# Nanobody mutations against a DUF1949 domain

The target is a DUF1949 domain-containing protein from Acetobacteraceae: GGLVRAYGGTAAECLRTAPSRPLVPMCGLTFHCGFSEHALMRARLLAMDATIEAETFGADGVDLRITLPQAREEEARARITDITRGQAVIRVVEDPDPETH

The starting nanobody, numbered sequentially along its chain, is: QVQLQQSGGGLVQAGGSLRLSCAASGRLSDLLAVGWFRQAPGKEREFVGGINIDSGITTYADSVRGRFTISRDDAKATVYLQMNSLKPEDTAVYYCATTNRPGRLGAAGSYDIWGQGTQVTVSS

Structure prediction before any mutation:
């Protein structure tokens, strides 16, 4: 039903223009990995609950775009770097849609 | 568009050292990576080493590991290649390159902007 998601409010019955749930700040990362690294990359990123938004297969590997909570960005970078042995050049996509349903 | 200005090459005796500079026209924090490549006469261009700007992590080709070191000076928007224990086989034109797109440090095709190159000659 129409539950109230009162947040910080003065009233227990905050109506109800909007907040269904708190926004979790998200970040996007784009990077490239080789074909031989791809299966492990997927497994490790999915295990940390990253969402794989896109995979584009090219001549020498796979371009990936992922999203995850901003608080976990450093951990994801570390895993991508480790798997690619320092080769990955990672771009942060600032301000991905903060509500990815 | 960012431009790269190289300096620091020259002639040096085997066993000597040189430091190459790669100055960006903008801030280093606007770049994702800087790579160093070299091309000796009659050979294909090869990766020497590179740096991920955000993490500061460096990666080197096996032929130079332990002898070459990449560093940076953010205030001068400059990346350096310190080359120690130089050998005649290090003789080449050295290039720095940079990118704002995802890719691999060691893949020349990952880089959009290239410096003009500087000659390093190591005499025996």
């Amino acid at each position: 039903g129409g539950l109230v998601r009162a947040y910080g409010g003065t009233a227990a019955e905050c109506l109800r223009t909007a907040p269904s749930r708190p926004l979790v700040p998200m970040c996007g990362l784009t990077f490239h990995c080789g074909f031989s690294e791809h299966a492990l990359m997927r497994a490790r990123l999915l295990a940390m609950d990253a969402t794989i938004e896109a995979e584009t297969f090219g001549a020498d590997g796979v371009d990936l775009r992922i999203t995850l909570p901003q608080a976990r960005e450093e951990e994801a970078r570390a895993r991508i770097t480790d798997i690619t042995r320092g080769q990955a050049v990672i771009r942060v996509v600032e301000d991905p849609d903060p509500e990815t349903h | 568009q960012v431009q790269l200005q190289q300096s620091g090459g020259g002639l040096v005796q085997a066993g000597g050292s040189l430091r190459l500079s790669c100055a960006a026209s903008g801030r280093l924090s606007d770049l994702l990576a800087v790579g160093w490549f070299r091309q000796a006469p009659g050979k294909e261009r090869e990766f020497v080493g590179g740096i991920n700007i955000d993490s500061g992590i460096t990666t080197y080709a096996d032929s130079v590991r332990g002898r070459f070191t990449i560093s940076r000076d953010d205030a001068k928007a400059t990346v350096y290649l310190q080359m120690n224990s130089l050998k005649p086989e290090d003789t080449a034109v050295y290039y720095c390159a940079t990118t704002n797109r995802p890719g691999r440090l060691g893949a020349a095709g990952s880089y959009d902007i290239w410096g003009q190159g500087t000659q390093v000659t190591v005499s025996s």

Every structure and binding outcome here is a computed prediction, not a measurement.

## Asn52 to Asp, Gly103 to Glu

Q: After the nanobody mutations Asn52 to Asp and Gly103 to Glu, how well does it bind?

A: Far less well, by prediction. Originally, Asn52 in CDR2 hydrogen-bonds to the backbone of target Gly86, and Gly103 in CDR3 pairs backbone to backbone with target Val89. The mutant has no reliable placement, so contacts cannot show which mutation is responsible.

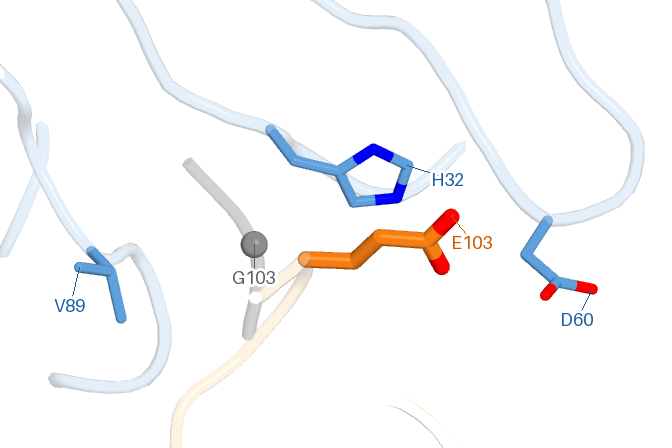
Gly103 to Glu near target His32, Asp60 and Val89, with old side chains gray, new ones orange and target residues blue. Dashes in these pictures mark polar contacts in a single prediction; some don't hold up in repeat predictions, and the text doesn't count them.

## Asn100 to Asp, Arg104 to Leu

Q: Would you expect Asn100 to Asp and Arg104 to Leu to help engage the target?

A: No, they are expected to hinder engagement. In CDR3, position 100 only grazes target Arg91 either way. Leu104 keeps arginine's contacts with target His32 and Gln87 but cannot form its salt bridge to Glu37, the likeliest cost.

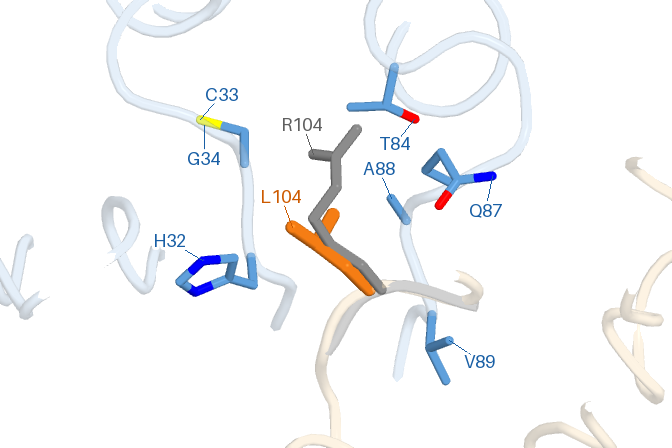
Arg104 to Leu near target His32, Gln87 and Val89.

## Thr59 to Met, Gly103 to Asp

Q: Do Thr59 to Met and Gly103 to Asp improve or worsen binding?

A: They worsen predicted binding greatly, leaving no dependable complex. Methionine lacks the hydroxyl that lets CDR2's Thr59 hydrogen-bond to the backbone of target Gly86, while aspartate puts charge beside the pairing with Val89. Either could matter.

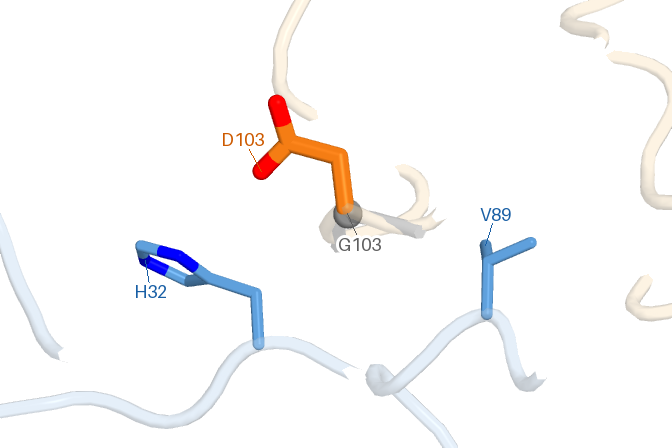
Gly103 to Asp near target His32 and Val89.

## Arg101 to Thr, Gly103 to Gln

Q: How does the nanobody fare with Arg101 to Thr and Gly103 to Gln?

A: It is predicted to bind less well. CDR3 position 101 still just brushes target Val89, and Gln103 keeps its backbone bond. However, binder Pro102 loses target Arg91, binder Leu105 stops resting against Gln87, and binder Asp54 nears the like-charged Glu73. Despite gains at binder Thr59 and Asn100, the loops seem less well seated.

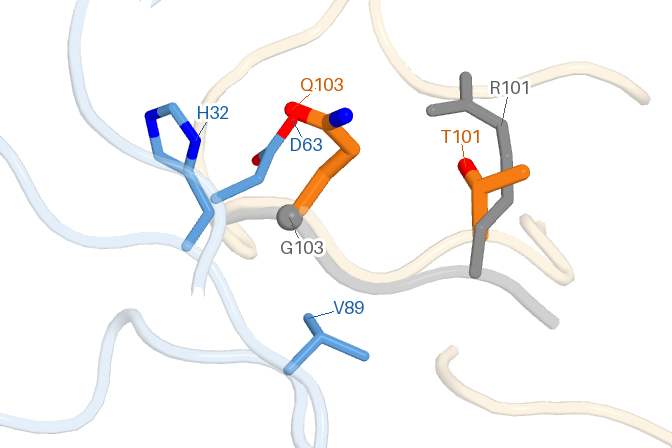
Gly103 to Gln and Arg101 to Thr near target His32, Asp63 and Val89.

## Pro102 to Ile, Gly103 to Pro

Q: Should Pro102 to Ile and Gly103 to Pro help engagement?

A: No, the model suggests they hinder it. Ile102 keeps CDR3 against the target's strand residues Thr30 and Phe31 but loses Arg91. Pro103 touches target Val89, yet has no amide hydrogen to donate, and the backbone bond disappears, a plausible cause. Binder Leu32 also loses Val89.

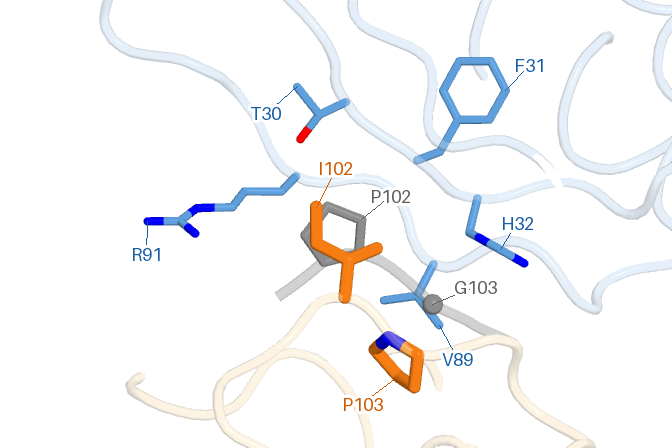
Pro102 to Ile and Gly103 to Pro near target Thr30, Phe31, Val89 and Arg91.

## Ile57 to Val

Q: Does Ile57 to Val improve or worsen binding?

A: Neither; the prediction looks neutral. In CDR2, isoleucine skims Thr81 on a target helix, while the smaller valine settles against it. That contact seems to count for little, and the starting nanobody remains the best design so far.

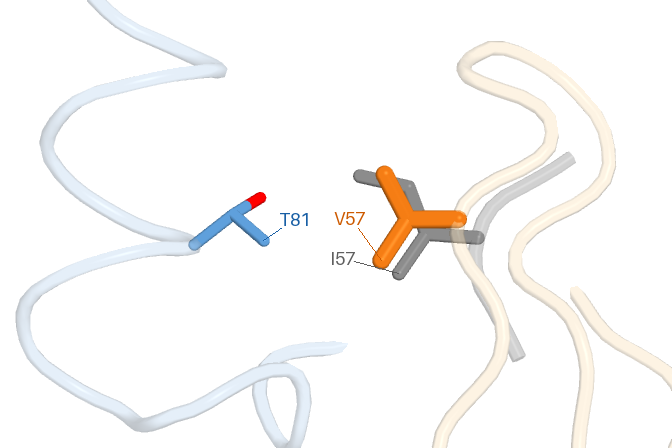
Ile57 to Val beside target Thr81.

## Gly103 to Lys

Q: After Gly103 to Lys, how well does the nanobody bind?

A: Less well, as modelled. Lysine keeps the backbone bond to target Val89 and adds a salt bridge to Asp63, and binder Thr59 moves against Gly86. But neighboring Pro102 loses target Arg91. This lone mutation suggests that glycine's small size or backbone freedom is worth more than an added charge pair.

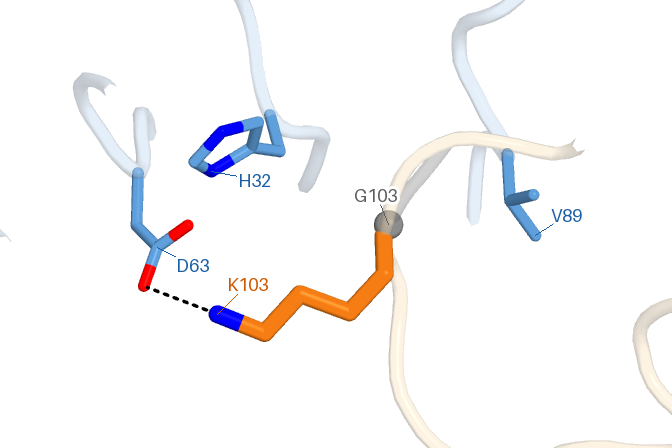
Gly103 to Lys near target His32, Asp63 and Val89.

## Arg104 to Met, Leu105 to Asn

Q: Would you expect Arg104 to Met and Leu105 to Asn to help?

A: No, they are predicted to hinder engagement severely; no convincing complex emerges. Methionine lacks the charge that pairs with target Glu37, and polar asparagine replaces a CDR3 leucine lying against Gln87 and Val89. Their effects cannot be separated.

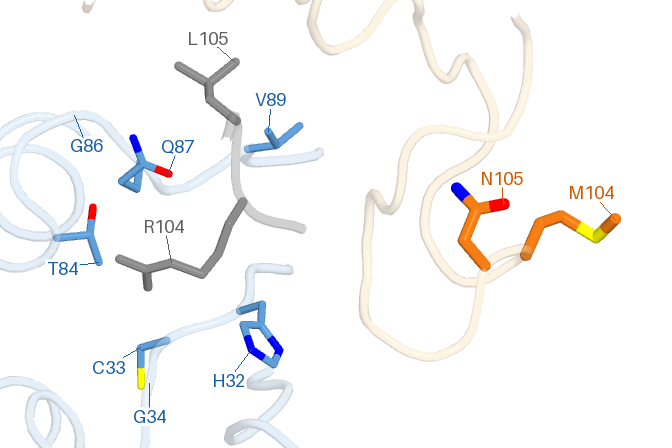
Arg104 to Met and Leu105 to Asn, laid onto the earlier pose, near target His32, Gln87 and Val89.

## Leu105 to Val

Q: Can you tell me whether Leu105 to Val improves or worsens binding?

A: It improves predicted binding. Valine keeps both the backbone bond and the side-chain contact with target Gln87, while giving up Val89. The contacts do not explain the gain, though a compact, beta-branched residue may favor an extended backbone. This becomes the best design so far.

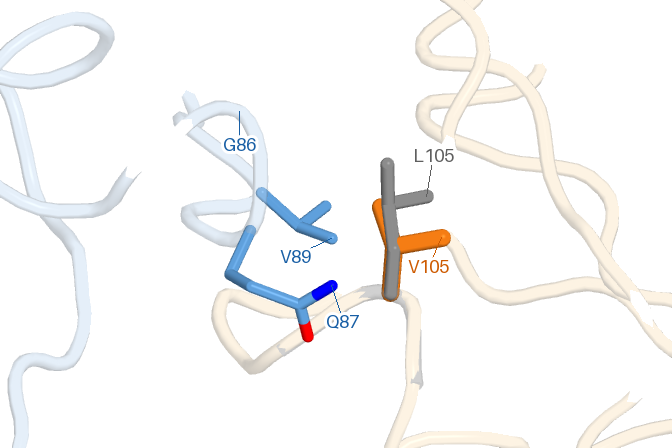
Leu105 to Val near target Gly86, Gln87 and Val89.

## Asp54 to Gln, Pro102 to Leu

Q: With Asp54 to Gln and Pro102 to Leu added, how well does it bind?

A: Far less well, according to the prediction. CDR2 position 54 trades its salt bridge with target Arg77 for a hydrogen bond to the backbone of Ile90. Leu102 keeps proline's partners and adds target Asp63. Binder Asn52, Ile57 and Thr59 gain contacts, while Ala33 loses target Val89. The lost charge pair may contribute, but these contacts hardly explain so large a drop.

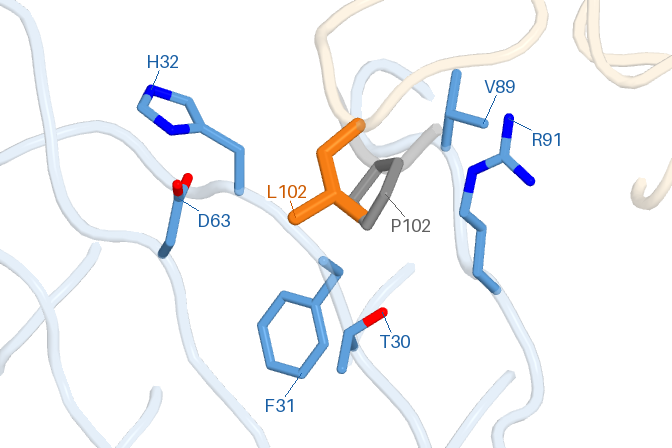
Pro102 to Leu near target Thr30, Phe31, Asp63 and Arg91.

## Asp54 to Arg, Pro102 to Ile

Q: Would you expect Asp54 to Arg and Pro102 to Ile to help?

A: Yes, they are expected to help. Arg54 forms salt bridges with the target's helical Glu73 and Glu74 and lies against Arg77, despite their like charges. Ile102 keeps target Thr30 and Phe31, exchanging Arg91 for Asp63. Binder Asn52 shifts its hydrogen bond from target Gly86 to Ala88, and binder Ala33 loses Val89. Matching the acidic pair is a plausible benefit, though neither mutation is tested alone. Both join the best design so far.

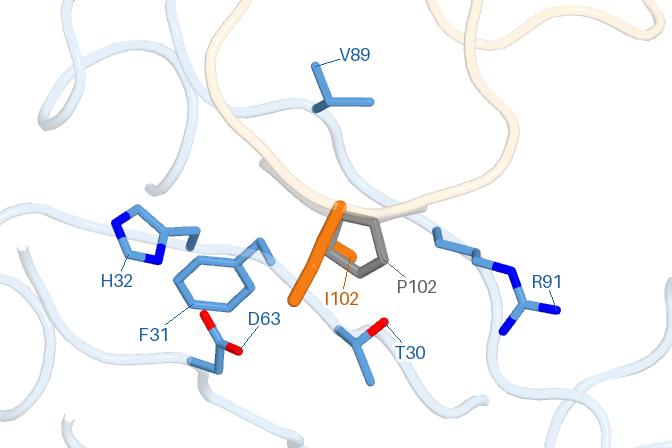
Pro102 to Ile near target Thr30, Phe31, Asp63 and Arg91.

## Asn52 to Thr, Gly106 to Ser

Q: Do Asn52 to Thr and Gly106 to Ser improve or worsen binding?

A: They improve it, by prediction. Thr52 gives up the bond to target Ala88, only grazing it and Gly86. In CDR3, Ser106 keeps glycine's backbone bond to target Gln87 and adds another through its hydroxyl. Binder Val105 gains a further bond to Gln87, and Ala33 regains target Val89. The richer network around Gln87 may explain the gain, and both mutations carry forward.

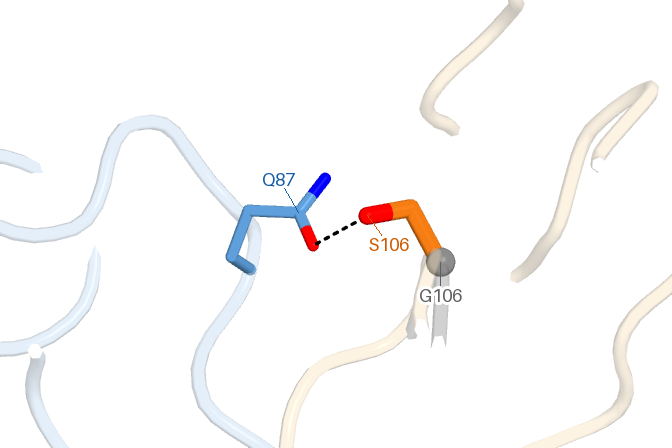
Gly106 to Ser beside target Gln87.

## Leu32 to Asp

Q: After Leu32 to Asp, how well does the nanobody bind?

A: Less well, the model predicts. In CDR1, leucine rests against target Val89 and Arg91. Aspartate replaces those contacts with a salt bridge to Arg91, which binder Ile102 now touches too. The charge pair apparently cannot repay the lost hydrophobic cover.

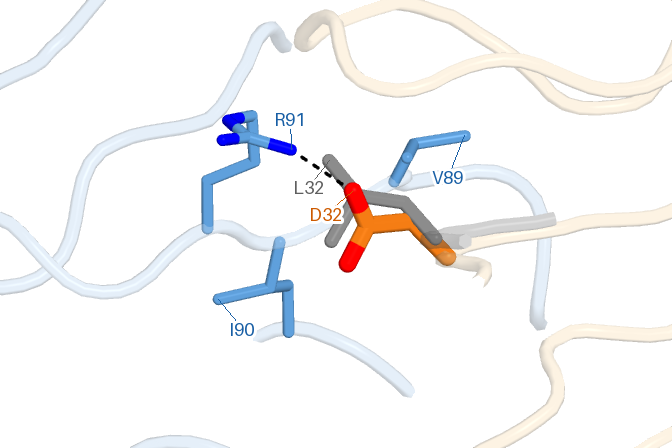
Leu32 to Asp near target Val89, Ile90 and Arg91.

## Ile102 to Trp

Q: Should Ile102 to Trp help the nanobody engage?

A: No, it should hinder engagement severely, and the model finds no trustworthy arrangement. Isoleucine fits against target Thr30, Phe31 and Asp63, where tryptophan's rigid double ring is probably too bulky.

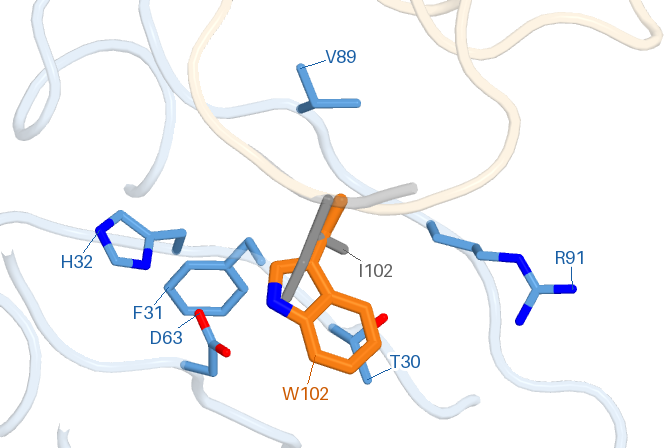
Ile102 to Trp near target Thr30, Phe31 and Asp63.

## Ala33 to Pro, Ile57 to Pro

Q: Is binding improved or worsened by Ala33 to Pro and Ile57 to Pro?

A: Neither; it looks neutral in the model. Pro33 in CDR1 keeps alanine's contact with target Val89, Pro57 keeps isoleucine's with Thr81, and binder Thr59 comes against Gly86. Both sites seem to accept a small nonpolar ring, but the best design so far is unchanged.

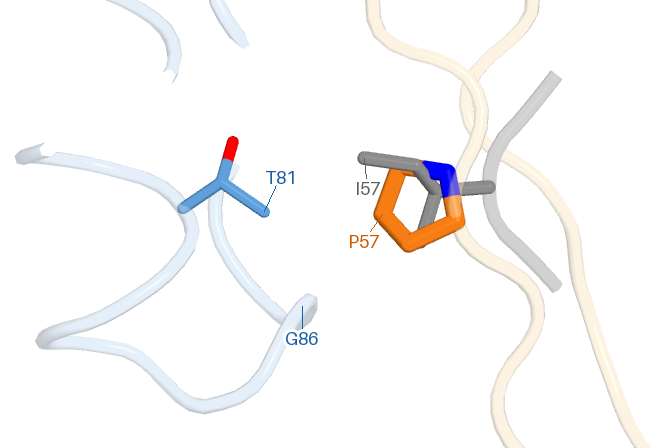
Ile57 to Pro near target Thr81 and Gly86.

## Ile57 to Leu

Q: How well does the nanobody bind after Ile57 to Leu?

A: It is expected to do about as well as before. Isoleucine now sits against target Thr81, whereas leucine only skims Thr81 and Gly86. Exact shape seems unimportant here, and isoleucine stays.

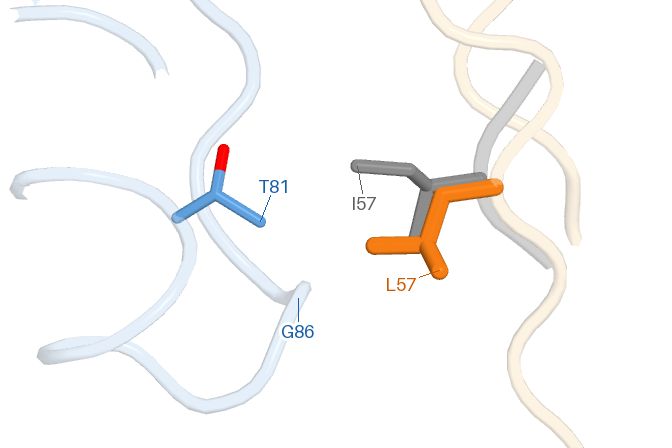
Ile57 to Leu near target Thr81 and Gly86.

## Thr52 to Val, Gly103 to Met

Q: Would you expect Thr52 to Val and Gly103 to Met to help?

A: No, they should hinder engagement greatly; the complex cannot be modelled reliably. Thr52 has only slight contact with the target, while Gly103 pairs with target Val89. The result with Lys103 makes replacing glycine the stronger suspect.

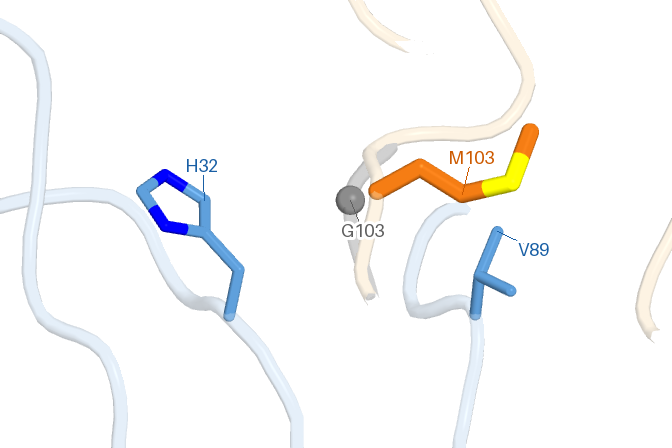
Gly103 to Met, laid onto the earlier pose, near target His32 and Val89.

## Ile102 to Gln, Arg104 to His

Q: Do Ile102 to Gln and Arg104 to His improve or worsen binding?

A: They worsen predicted binding sharply, and the nanobody docks differently. Both residues leave their old partners for target Thr56, and His104 hydrogen-bonds to the backbone of Glu55. Losing a hydrophobic contact and the Glu37 salt bridge together may unseat CDR3.

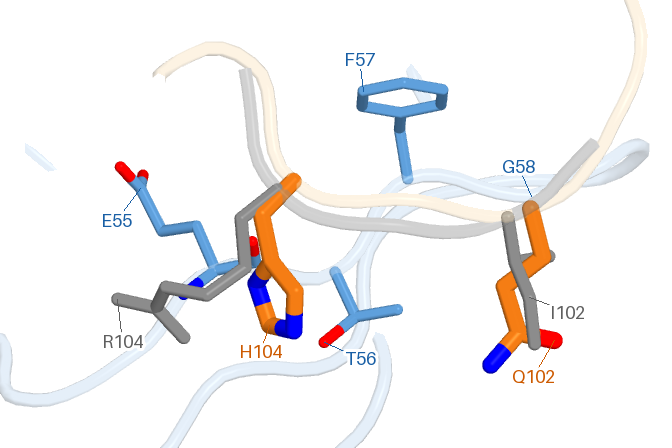
Arg104 to His and Ile102 to Gln near target Glu55 and Thr56, with the old binder laid onto the new pose.

## Ile57 to Ser, Val105 to His

Q: After Ile57 to Ser and Val105 to His, how well does it bind?

A: Far less well in the prediction, with no credible placement. Serine offers less nonpolar surface to target Thr81, and histidine brings a polar ring where valine fits against Gln87. Position 57 has been forgiving, which points toward His105, although only nonpolar replacements established that tolerance.

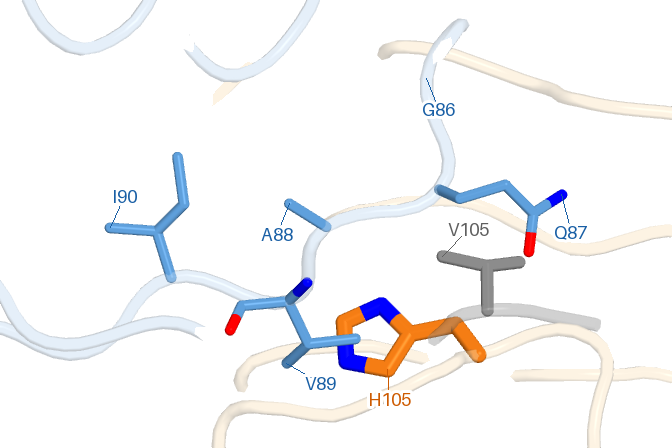
Val105 to His, laid onto the earlier pose, near target Gly86, Gln87 and Val89.

## What this target wants

The best design overall carries Asn52 to Thr, Asp54 to Arg, Pro102 to Ile, Leu105 to Val and Gly106 to Ser. Its interface is modelled with confidence, and its predicted binding is far better than the starting nanobody's.

Its sequence is: QVQLQQSGGGLVQAGGSLRLSCAASGRLSDLLAVGWFRQAPGKEREFVGGITIRSGITTYADSVRGRFTISRDDAKATVYLQMNSLKPEDTAVYYCATTNRIGRVSAAGSYDIWGQGTQVTVSS

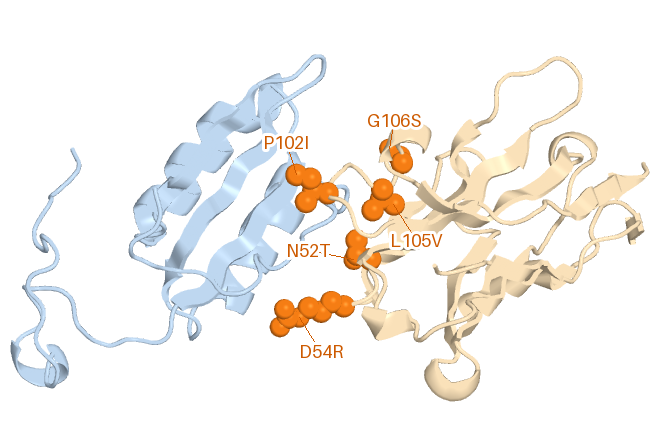
The final complex, with the target pale blue, the binder pale orange and side chains that differ from the start as orange spheres.

The predictions favor a CDR3 that hydrogen-bonds along the target's loop at Gln87 and Val89. They prefer glycine at binder position 103, a compact hydrophobic valine at 105 and a small hydroxyl-bearing serine at 106. On either side of the glycine, they favor a medium-sized nonpolar residue at 102, against target Thr30 and Phe31, and arginine at 104, reaching Glu37.

Outside CDR3, they favor hydrophobic Leu32 against target Val89 and Arg91, and Arg54 facing target Glu73 and Glu74. Arg54, Ile102, Thr52 and Ser106 are supported only as parts of paired mutations. Position 57 accepts several nonpolar side chains.

The predictions argue against replacing Gly103, putting a bulky ring at 102, or trading Leu32's hydrophobic contact for a salt bridge. On the weaker evidence of paired mutations, they also discourage giving up arginine at 104 or making 105 polar.